# Designing a minibinder for Mll9516, side chain by side chain

The target was the Mll9516 protein from Mesorhizobium.

Target sequence: MTMLFLAFSMGPDRYLIDVHQIEEVLPYIDVKVLPGAPTGVLGLVSYNGIPIPLIDVTLLALGRPSERLLSTRIVVTRYPAHDGEQRLLGLIAERVTDTLERDPAEFAPFGLEPGTPPYLGPVASDGSEIIQWVKVEALLSEEIRTALLRQAAMGDQ

Starting binder sequence: RSKPDQAERRIRRRIEANGAPRKMFIVFLTKLRKIADEFEGTDDELVEKGENLAERFLERFLAGEMDMEALFEFLKQ

Folding the sequences together gives this model.
Amino acid sequence: MTMLFLAFSMGPDRYLIDVHQIEEVLPYIDVKVLPGAPTGVLGLVSYNGIPIPLIDVTLLALGRPSERLLSTRIVVTRYPAHDGEQRLLGLIAERVTDTLERDPAEFAPFGLEPGTPPYLGPVASDGSEIIQWVKVEALLSEEIRTALLRQAAMGDQ
Amino acid sequence: RSKPDQAERRIRRRIEANGAPRKMFIVFLTKLRKIADEFEGTDDELVEKGENLAERFLERFLAGEMDMEALFEFLKQ
Repeated sequence: MTMLFLAFSMGPDRYLIDVHQIEEVLPYIDVKVLPGAPTGVLGLVSYNGIPIPLIDVTLLALGRPSERLLSTRIVVTRYPAHDGEQRLLGLIAERVTDTLERDPAEFAPFGLEPGTPPYLGPVASDGSEIIQWVKVEALLSEEIRTALLRQAAMGDQ
Repeated sequence: RSKPDQAERRIRRRIEANGAPRKMFIVFLTKLRKIADEFEGTDDELVEKGENLAERFLERFLAGEMDMEALFEFLKQ
């Protein structure tokens, strides 16, 4: 059974998001930057009138902001929160230019060593390239989640 | 917004309004972004190319000739 993935880049490497987790893909515009946000968190973006958190995956992984190319997009994803509710998370990602179908059985485990970022998931080969599944729910570390909850409480006032 | 971004939004609305499944228009719009990323012409030429591709996609979709396998084949060109 194959799954559909959306591919993007962080530096020279390609990463995949399960399309079932994708609500929408938006242009990279109208971002409200939040001062003092954790590394990788840019702020909020309004989606259908609802502010959702925004993570720049290139900034998170590589320490540099994503470039503002035509192929740079905000991928609005759904993730299960700790309370079991589905919530939305915006991901700024570069070179959102490919979809591909793969059987999950083609992927091998990754991240067995200490210090591996928790959002890096299983890997597979695509020709001579390594492609890697990203665990969207693991992009929200406890530090980031705590910071976003603090921001939401202040902003609602 | 750039002219290509505006065209992508118009194309998305048209495809969605005609009942295309979410998977299908994500795949289609992602191909448009790849074309845009590699394109060496003017914005007007890029917009025309995208709109022509969308028109051809919708023609086959409305004829009942577009499932996911057909879409991947359609986009190889």

None of these binders was made or tested, so every structure and binding effect is a prediction.

## Contacts on helices 1, 2 and 4

When it came to p.Lys23Arg, predicted binding stayed about where it was. Lys23, on the binder's helix 2, rested against the target's Leu4, whereas arginine only grazed target Leu4 and Val19. Both side chains are long, flexible and positively charged, which may explain why one could stand in for the other. The starting design remained the parent sequence.

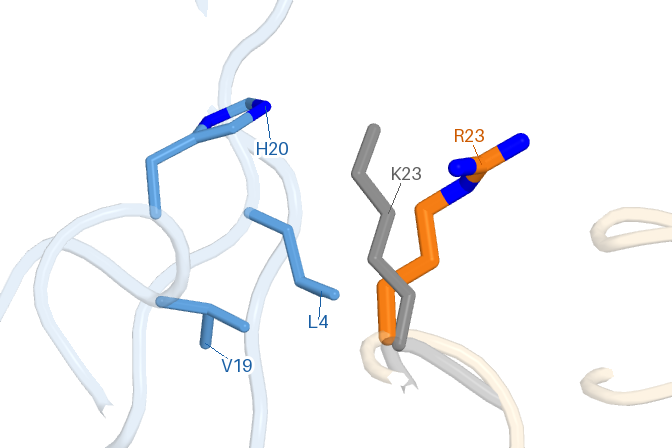
The p.Lys23Arg replacement, with the old side chain in gray, the new one in orange, and target Leu4, Val19 and His20 in blue. Each close-up shows one of several predicted models, with close polar atoms joined by dashes; a bond that most other predictions lack is treated as absent in the text.

If the binder underwent p.Lys34Tyr/p.Met68Ile, its complex was expected to form far less readily. Binder Lys34 had lain against target Thr97 and formed a salt bridge with Asp98 on the same strand, while Met68 on helix 4 only brushed target Leu4. The mutant could not be placed reliably on the target. Tyrosine lacks the charge for that bridge, a plausible cost, although the effects of the two replacements could not be separated. Neither was kept.

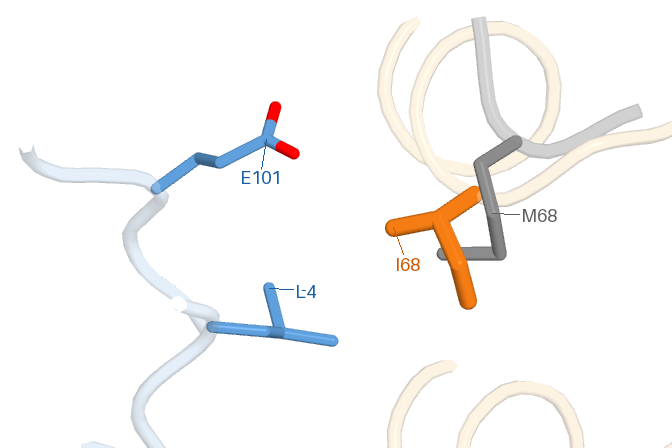
The p.Met68Ile replacement, with target Leu4 and Glu101.

The replacement p.Glu8Ile weakened predicted binding and was dropped. Glu8, on the binder's helix 1, had made a salt bridge with target Arg73, and the mutant had no dependable bound structure. Isoleucine removes the charge and also puts a branch next to the helix backbone. The contacts did not reveal which of those changes mattered.

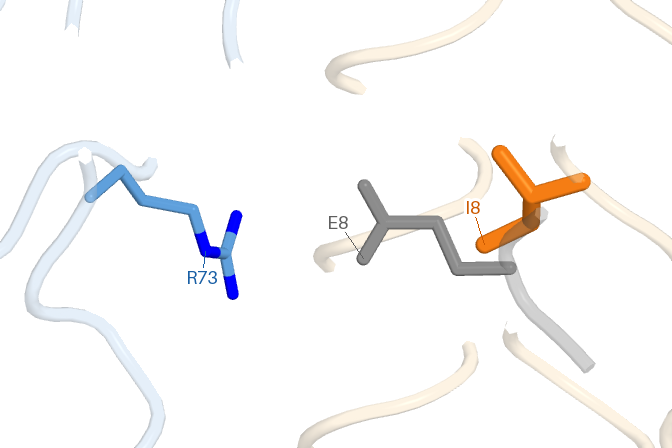
The p.Glu8Ile replacement, with target Arg73.

Under p.Arg1Ile/p.Arg12Leu, modelled binding was far worse, so the parent sequence stood. Binder Arg1, in a loop, had made only glancing contact with target Ile29. Arg12 on helix 1 did more, lying against target Glu24 and pairing with its negative charge. The mutant's position on the target was uncertain, but a short, neutral leucine cannot reproduce that pairing. This made Arg12 the likelier source of the loss, though it was not replaced alone.

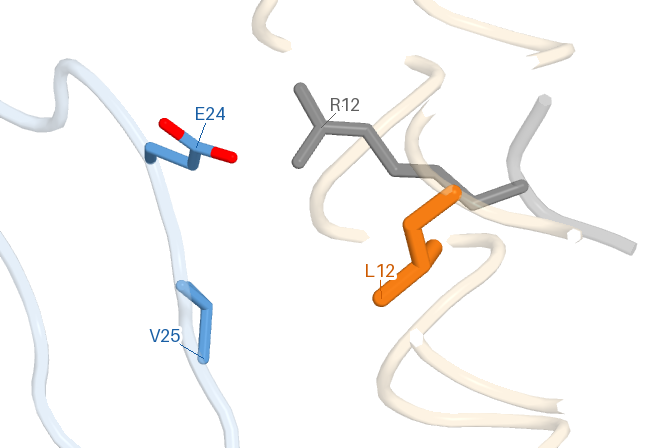
The p.Arg12Leu replacement, with target Glu24 and Val25.

When it came to p.Phe72Ala, computed binding fell sharply. Phe72, on the binder's helix 4, had leaned on Glu101 in a target strand. Even a charged residue such as glutamate has a hydrocarbon stem that a ring can cover, and alanine's methyl group offers little such reach. No trustworthy complex emerged, so lost packing was an inference, and the ring may also have supported the binder's own fold. Phe72 stayed.

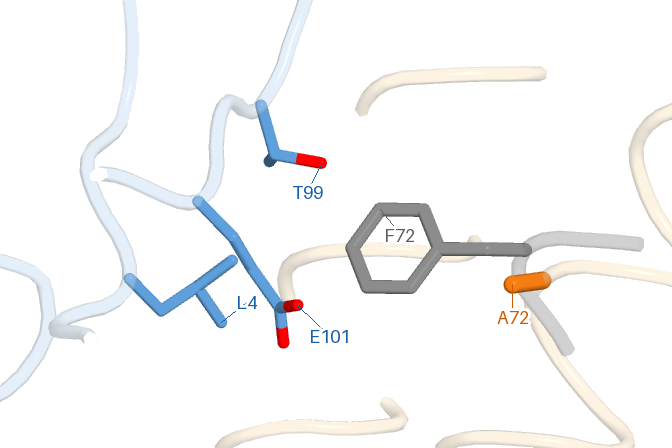
The p.Phe72Ala replacement, with target Leu4, Thr99 and Glu101.

## Helix 2 along the target's Thr97 strand

With p.Lys34Ile/p.Asp37Val in the binder, the complex was predicted to form much less readily, and the pair was discarded. Binder Lys34 had paired with target Asp98. Binder Asp37 had formed a salt bridge with target Arg95, hydrogen-bonded to target Ser71, and nestled against both that serine and target Thr97. The mutant gave no reliable binding geometry. Two hydrophobic side chains probably left this polar patch without partners, although the share of each was unknown.

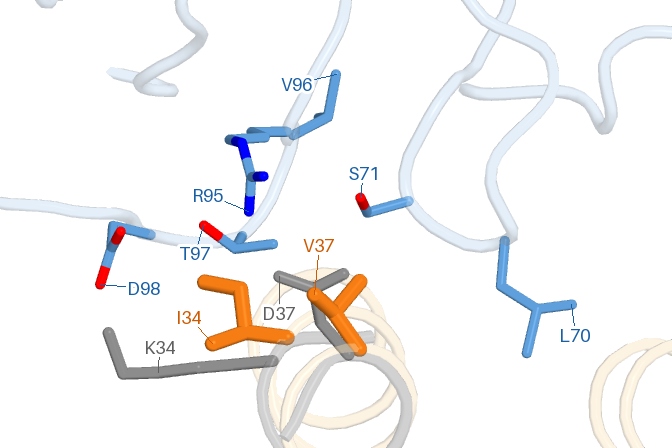
The p.Lys34Ile/p.Asp37Val mutant laid onto the parent's pose, with target Ser71, Arg95, Thr97 and Asp98 among the residues drawn.

The pair p.Glu8Phe/p.Asp37Glu had essentially no effect on predicted binding. Binder Phe8 gave up the salt bridge to target Arg73 and found no lasting contact in exchange. Binder Glu37 kept the hydrogen bond and packing with target Ser71 but lost target Arg95 and Thr97, and binder Arg33 came away from target Val25. The contacts did not explain why these losses cost so little, but they suggested that neither salt bridge was indispensable. The parent sequence was unchanged.

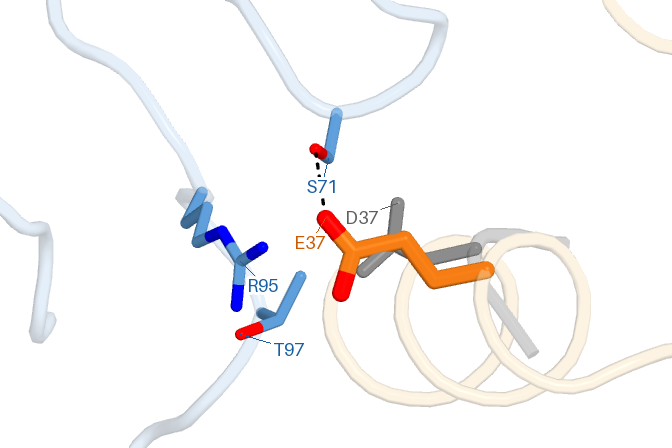
The p.Asp37Glu replacement, with target Ser71, Arg95 and Thr97.

Under p.Asp37Pro, binding was computed to be far worse, and the mutant had no clear placement. Proline's side chain cannot take over the aspartate's hydrogen bond to target Ser71 or its charge pairing with target Arg95. Proline also lacks the backbone amide hydrogen that helps hold a helix together, so it may have distorted helix 2 as well. The binder kept Asp37.

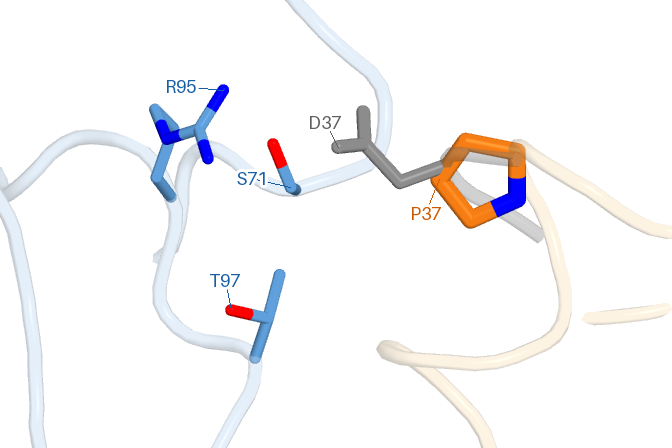
The p.Asp37Pro replacement, with target Ser71, Arg95 and Thr97.

As for p.Glu8Asp/p.Thr30Gln, predicted binding got much worse, and neither replacement was retained. Binder Thr30 had been tucked among target Leu6, Thr97, Asp98 and Thr99, where a longer glutamine might not fit. Aspartate at binder position 8 preserved the charge facing target Arg73 but shortened its reach. With two replacements and no credible bound structure, crowding at position 30 remained only a likely explanation.

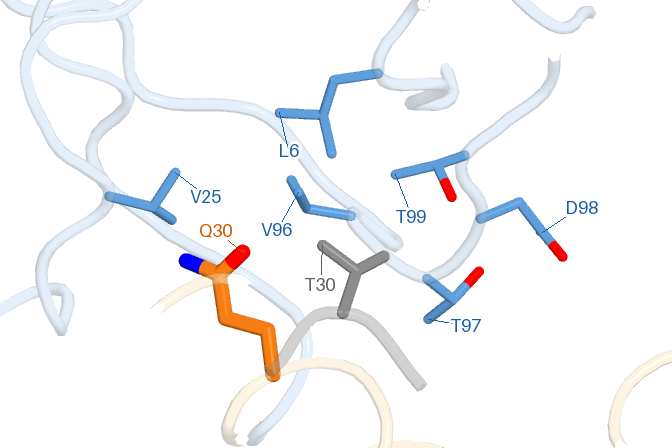
The p.Thr30Gln replacement laid onto the parent's pose, with target residues including Leu6, Thr97, Asp98 and Thr99.

If the binder took on p.Arg22Leu/p.Thr30Arg, its complex was expected to form far less readily. Leucine removed the positive charge that binder Arg22 had held close to target Arg78, which in principle should ease repulsion. However, the bulky new arginine had to occupy the snug site of binder Thr30, and the mutant found no convincing fit. That site may need a small residue, though losing Arg22 could also have hurt. The pair was set aside.

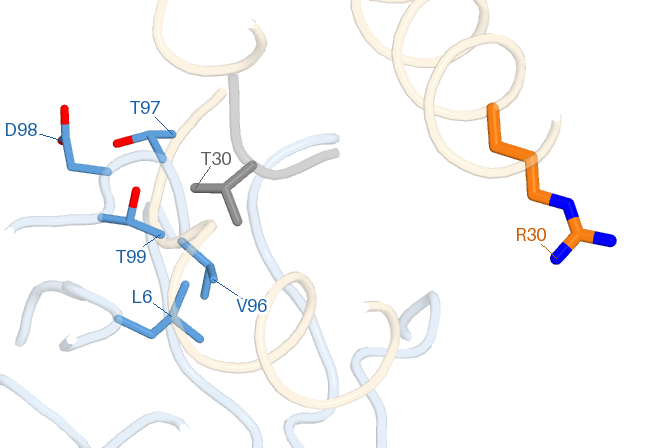
The p.Thr30Arg replacement laid onto the parent's pose, with target Leu6 and Val96 through Thr99.

## The early turns of helix 2

The replacement p.Lys23Ile greatly weakened modelled binding and was not kept. Binder Lys23 had lain against target Leu4, so a hydrophobic residue might have seemed a natural match, yet the mutant's bound arrangement was unresolved. Lysine's slender chain may have reached the leucine in a way that the shorter, branched isoleucine could not.

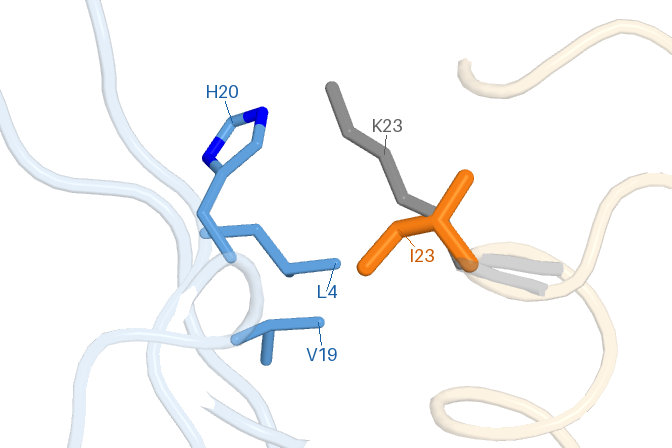
The p.Lys23Ile mutant laid onto the parent's pose, with target Leu4, Val19 and His20.

Under p.Lys23Val, predicted binding was also far worse, again without a well-defined complex. Valine has even less reach toward target Leu4 and, like isoleucine, branches at the beta carbon, which helices tend to disfavor. Since arginine had been tolerated, binder position 23 appeared to prefer length, positive charge, a helix-friendly shape or some combination. Lysine stayed.

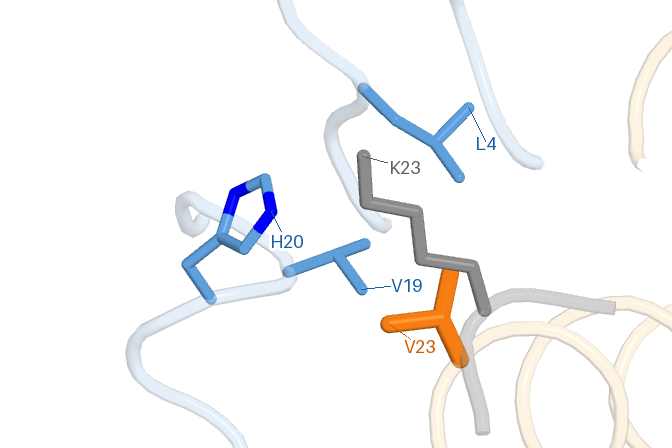
The p.Lys23Val replacement, with target Leu4, Val19 and His20.

When it came to p.Phe25Arg, predicted binding got far better, and this mutant became the parent sequence. Neither phenylalanine nor arginine at binder position 25 held a consistent contact with the target, so direct contacts did not explain the gain. Nearby, binder Arg22 settled against target Glu23. The replacement may have helped helix 2 seat itself beside that acidic stretch of the target.

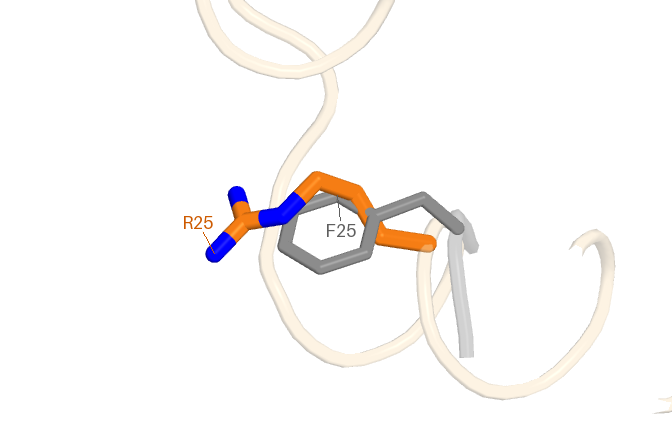
The p.Phe25Arg replacement, with no target residue near enough to be drawn.

## Helix 1 and the target's Pro27 loop

Once the binder underwent p.Glu8Phe/p.Arg9Glu, its complex was predicted to form more readily. Binder Phe8 traded the salt bridge with target Arg73 for a light touch on target Leu70. Binder Glu9 rested on target Pro27, whereas Arg9 had lacked a stable partner, and binder Asp5 gained packing against target Leu70.

There were losses too: binder Arg1 gave up a salt bridge to target Asp30, and binder Arg33 and Asp37 lost their packing with target Val25 and Ser71, respectively. The new contacts of helix 1 may have outweighed these, but neither replacement could be credited alone. Both joined Arg25 in the parent sequence.

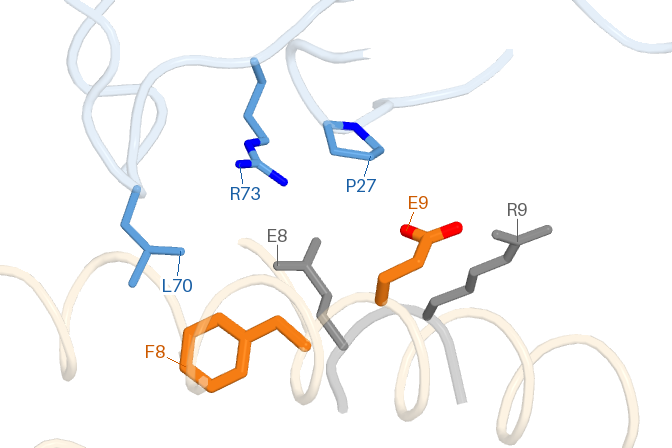
The p.Glu8Phe/p.Arg9Glu replacements, with target Pro27, Leu70 and Arg73.

## The middle of helix 2

The replacement p.Val27Asn severely weakened computed binding. Binder Val27 had sat against target Leu4 and Thr99. Asparagine held on to the threonine and added a hydrogen bond to it, but lost the leucine, while binder Pro4 came to rest on target Leu70. An amide must shed water to enter an interface, and the new hydrogen bond probably did not repay that cost. Valine was retained.

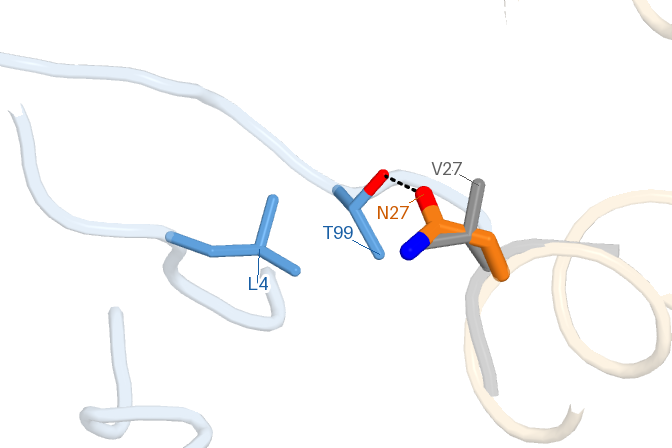
The p.Val27Asn replacement, with target Leu4 and Thr99.

Under p.Arg33Ser, predicted binding was better, and the replacement was kept. Binder Arg33 had hydrogen-bonded to the backbone of target Val96, but it also pressed against target Arg73, bringing like charges together. Serine gave up the backbone bond, stayed against that arginine and hydrogen-bonded to it, probably turning a repulsion into a favorable contact.

Helix 1 adjusted as well: its Pro4 met target Leu70, its Asp5 shifted from that leucine to target Pro27, and its Phe8 settled onto target Val25. Binder Val27 and Thr30 lost their packing with target Leu4 and Leu6, respectively.

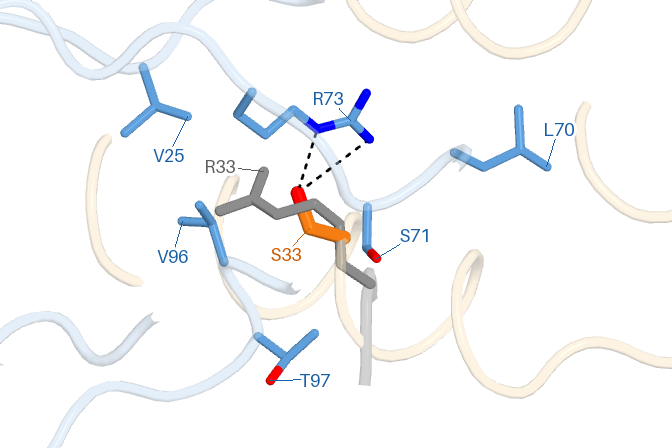
The p.Arg33Ser replacement, with target residues including Val25, Leu70, Arg73 and Val96.

## The whole interface

The best design carried p.Glu8Phe/p.Arg9Glu/p.Phe25Arg/p.Arg33Ser. It was predicted to bind far better than the starting design, and its interface was modelled with confidence.

Final binder sequence: RSKPDQAFERIRRRIEANGAPRKMRIVFLTKLSKIADEFEGTDDELVEKGENLAERFLERFLAGEMDMEALFEFLKQ

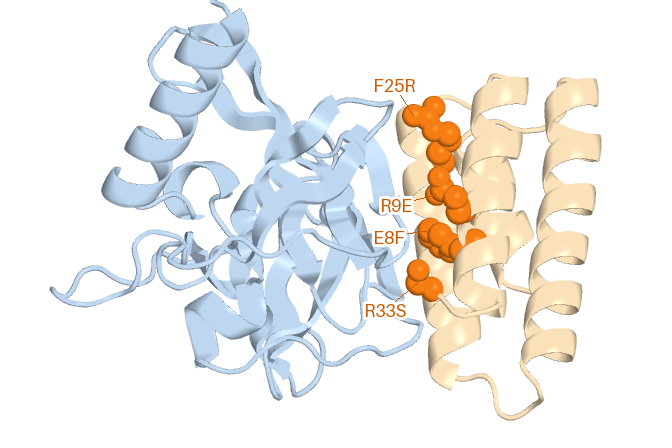
The whole final complex, with the target in pale blue, the binder in pale orange and the side chains that differ from the start as orange spheres.

The predictions favored a binder whose helix 2 carried much of the interface. That meant a long, positive residue at position 23 near target Leu4, nonpolar Ile26 against target Val19 and Ile22, nonpolar Val27 against target Thr99, and compact Thr30 beside the target's Thr97 strand. They also favored complementary polar groups: Ser33 facing target Arg73, Lys34 facing target Asp98, and an acidic residue at position 37 that could hydrogen-bond to target Ser71. Arginine was preferred at binder position 25, and in the final complex it formed a salt bridge with target Glu24.

On helix 1, the favored design kept Asp5 paired with target Arg73 and Arg12 with target Glu24. It combined Glu9 with an aromatic Phe8, which ended up against target Val25, Leu26, Pro27 and Arg73. On helix 4, the large ring of Phe72 was strongly preferred to alanine beside target Glu101.

Within the binder, the predictions argued against beta-branched residues at position 23, asparagine at 27, a positive charge at 33 and proline at 37. Less directly, because the evidence came from double mutants, they also disfavored long side chains at position 30 and hydrophobic or aromatic substitutes for Arg12 and Lys34.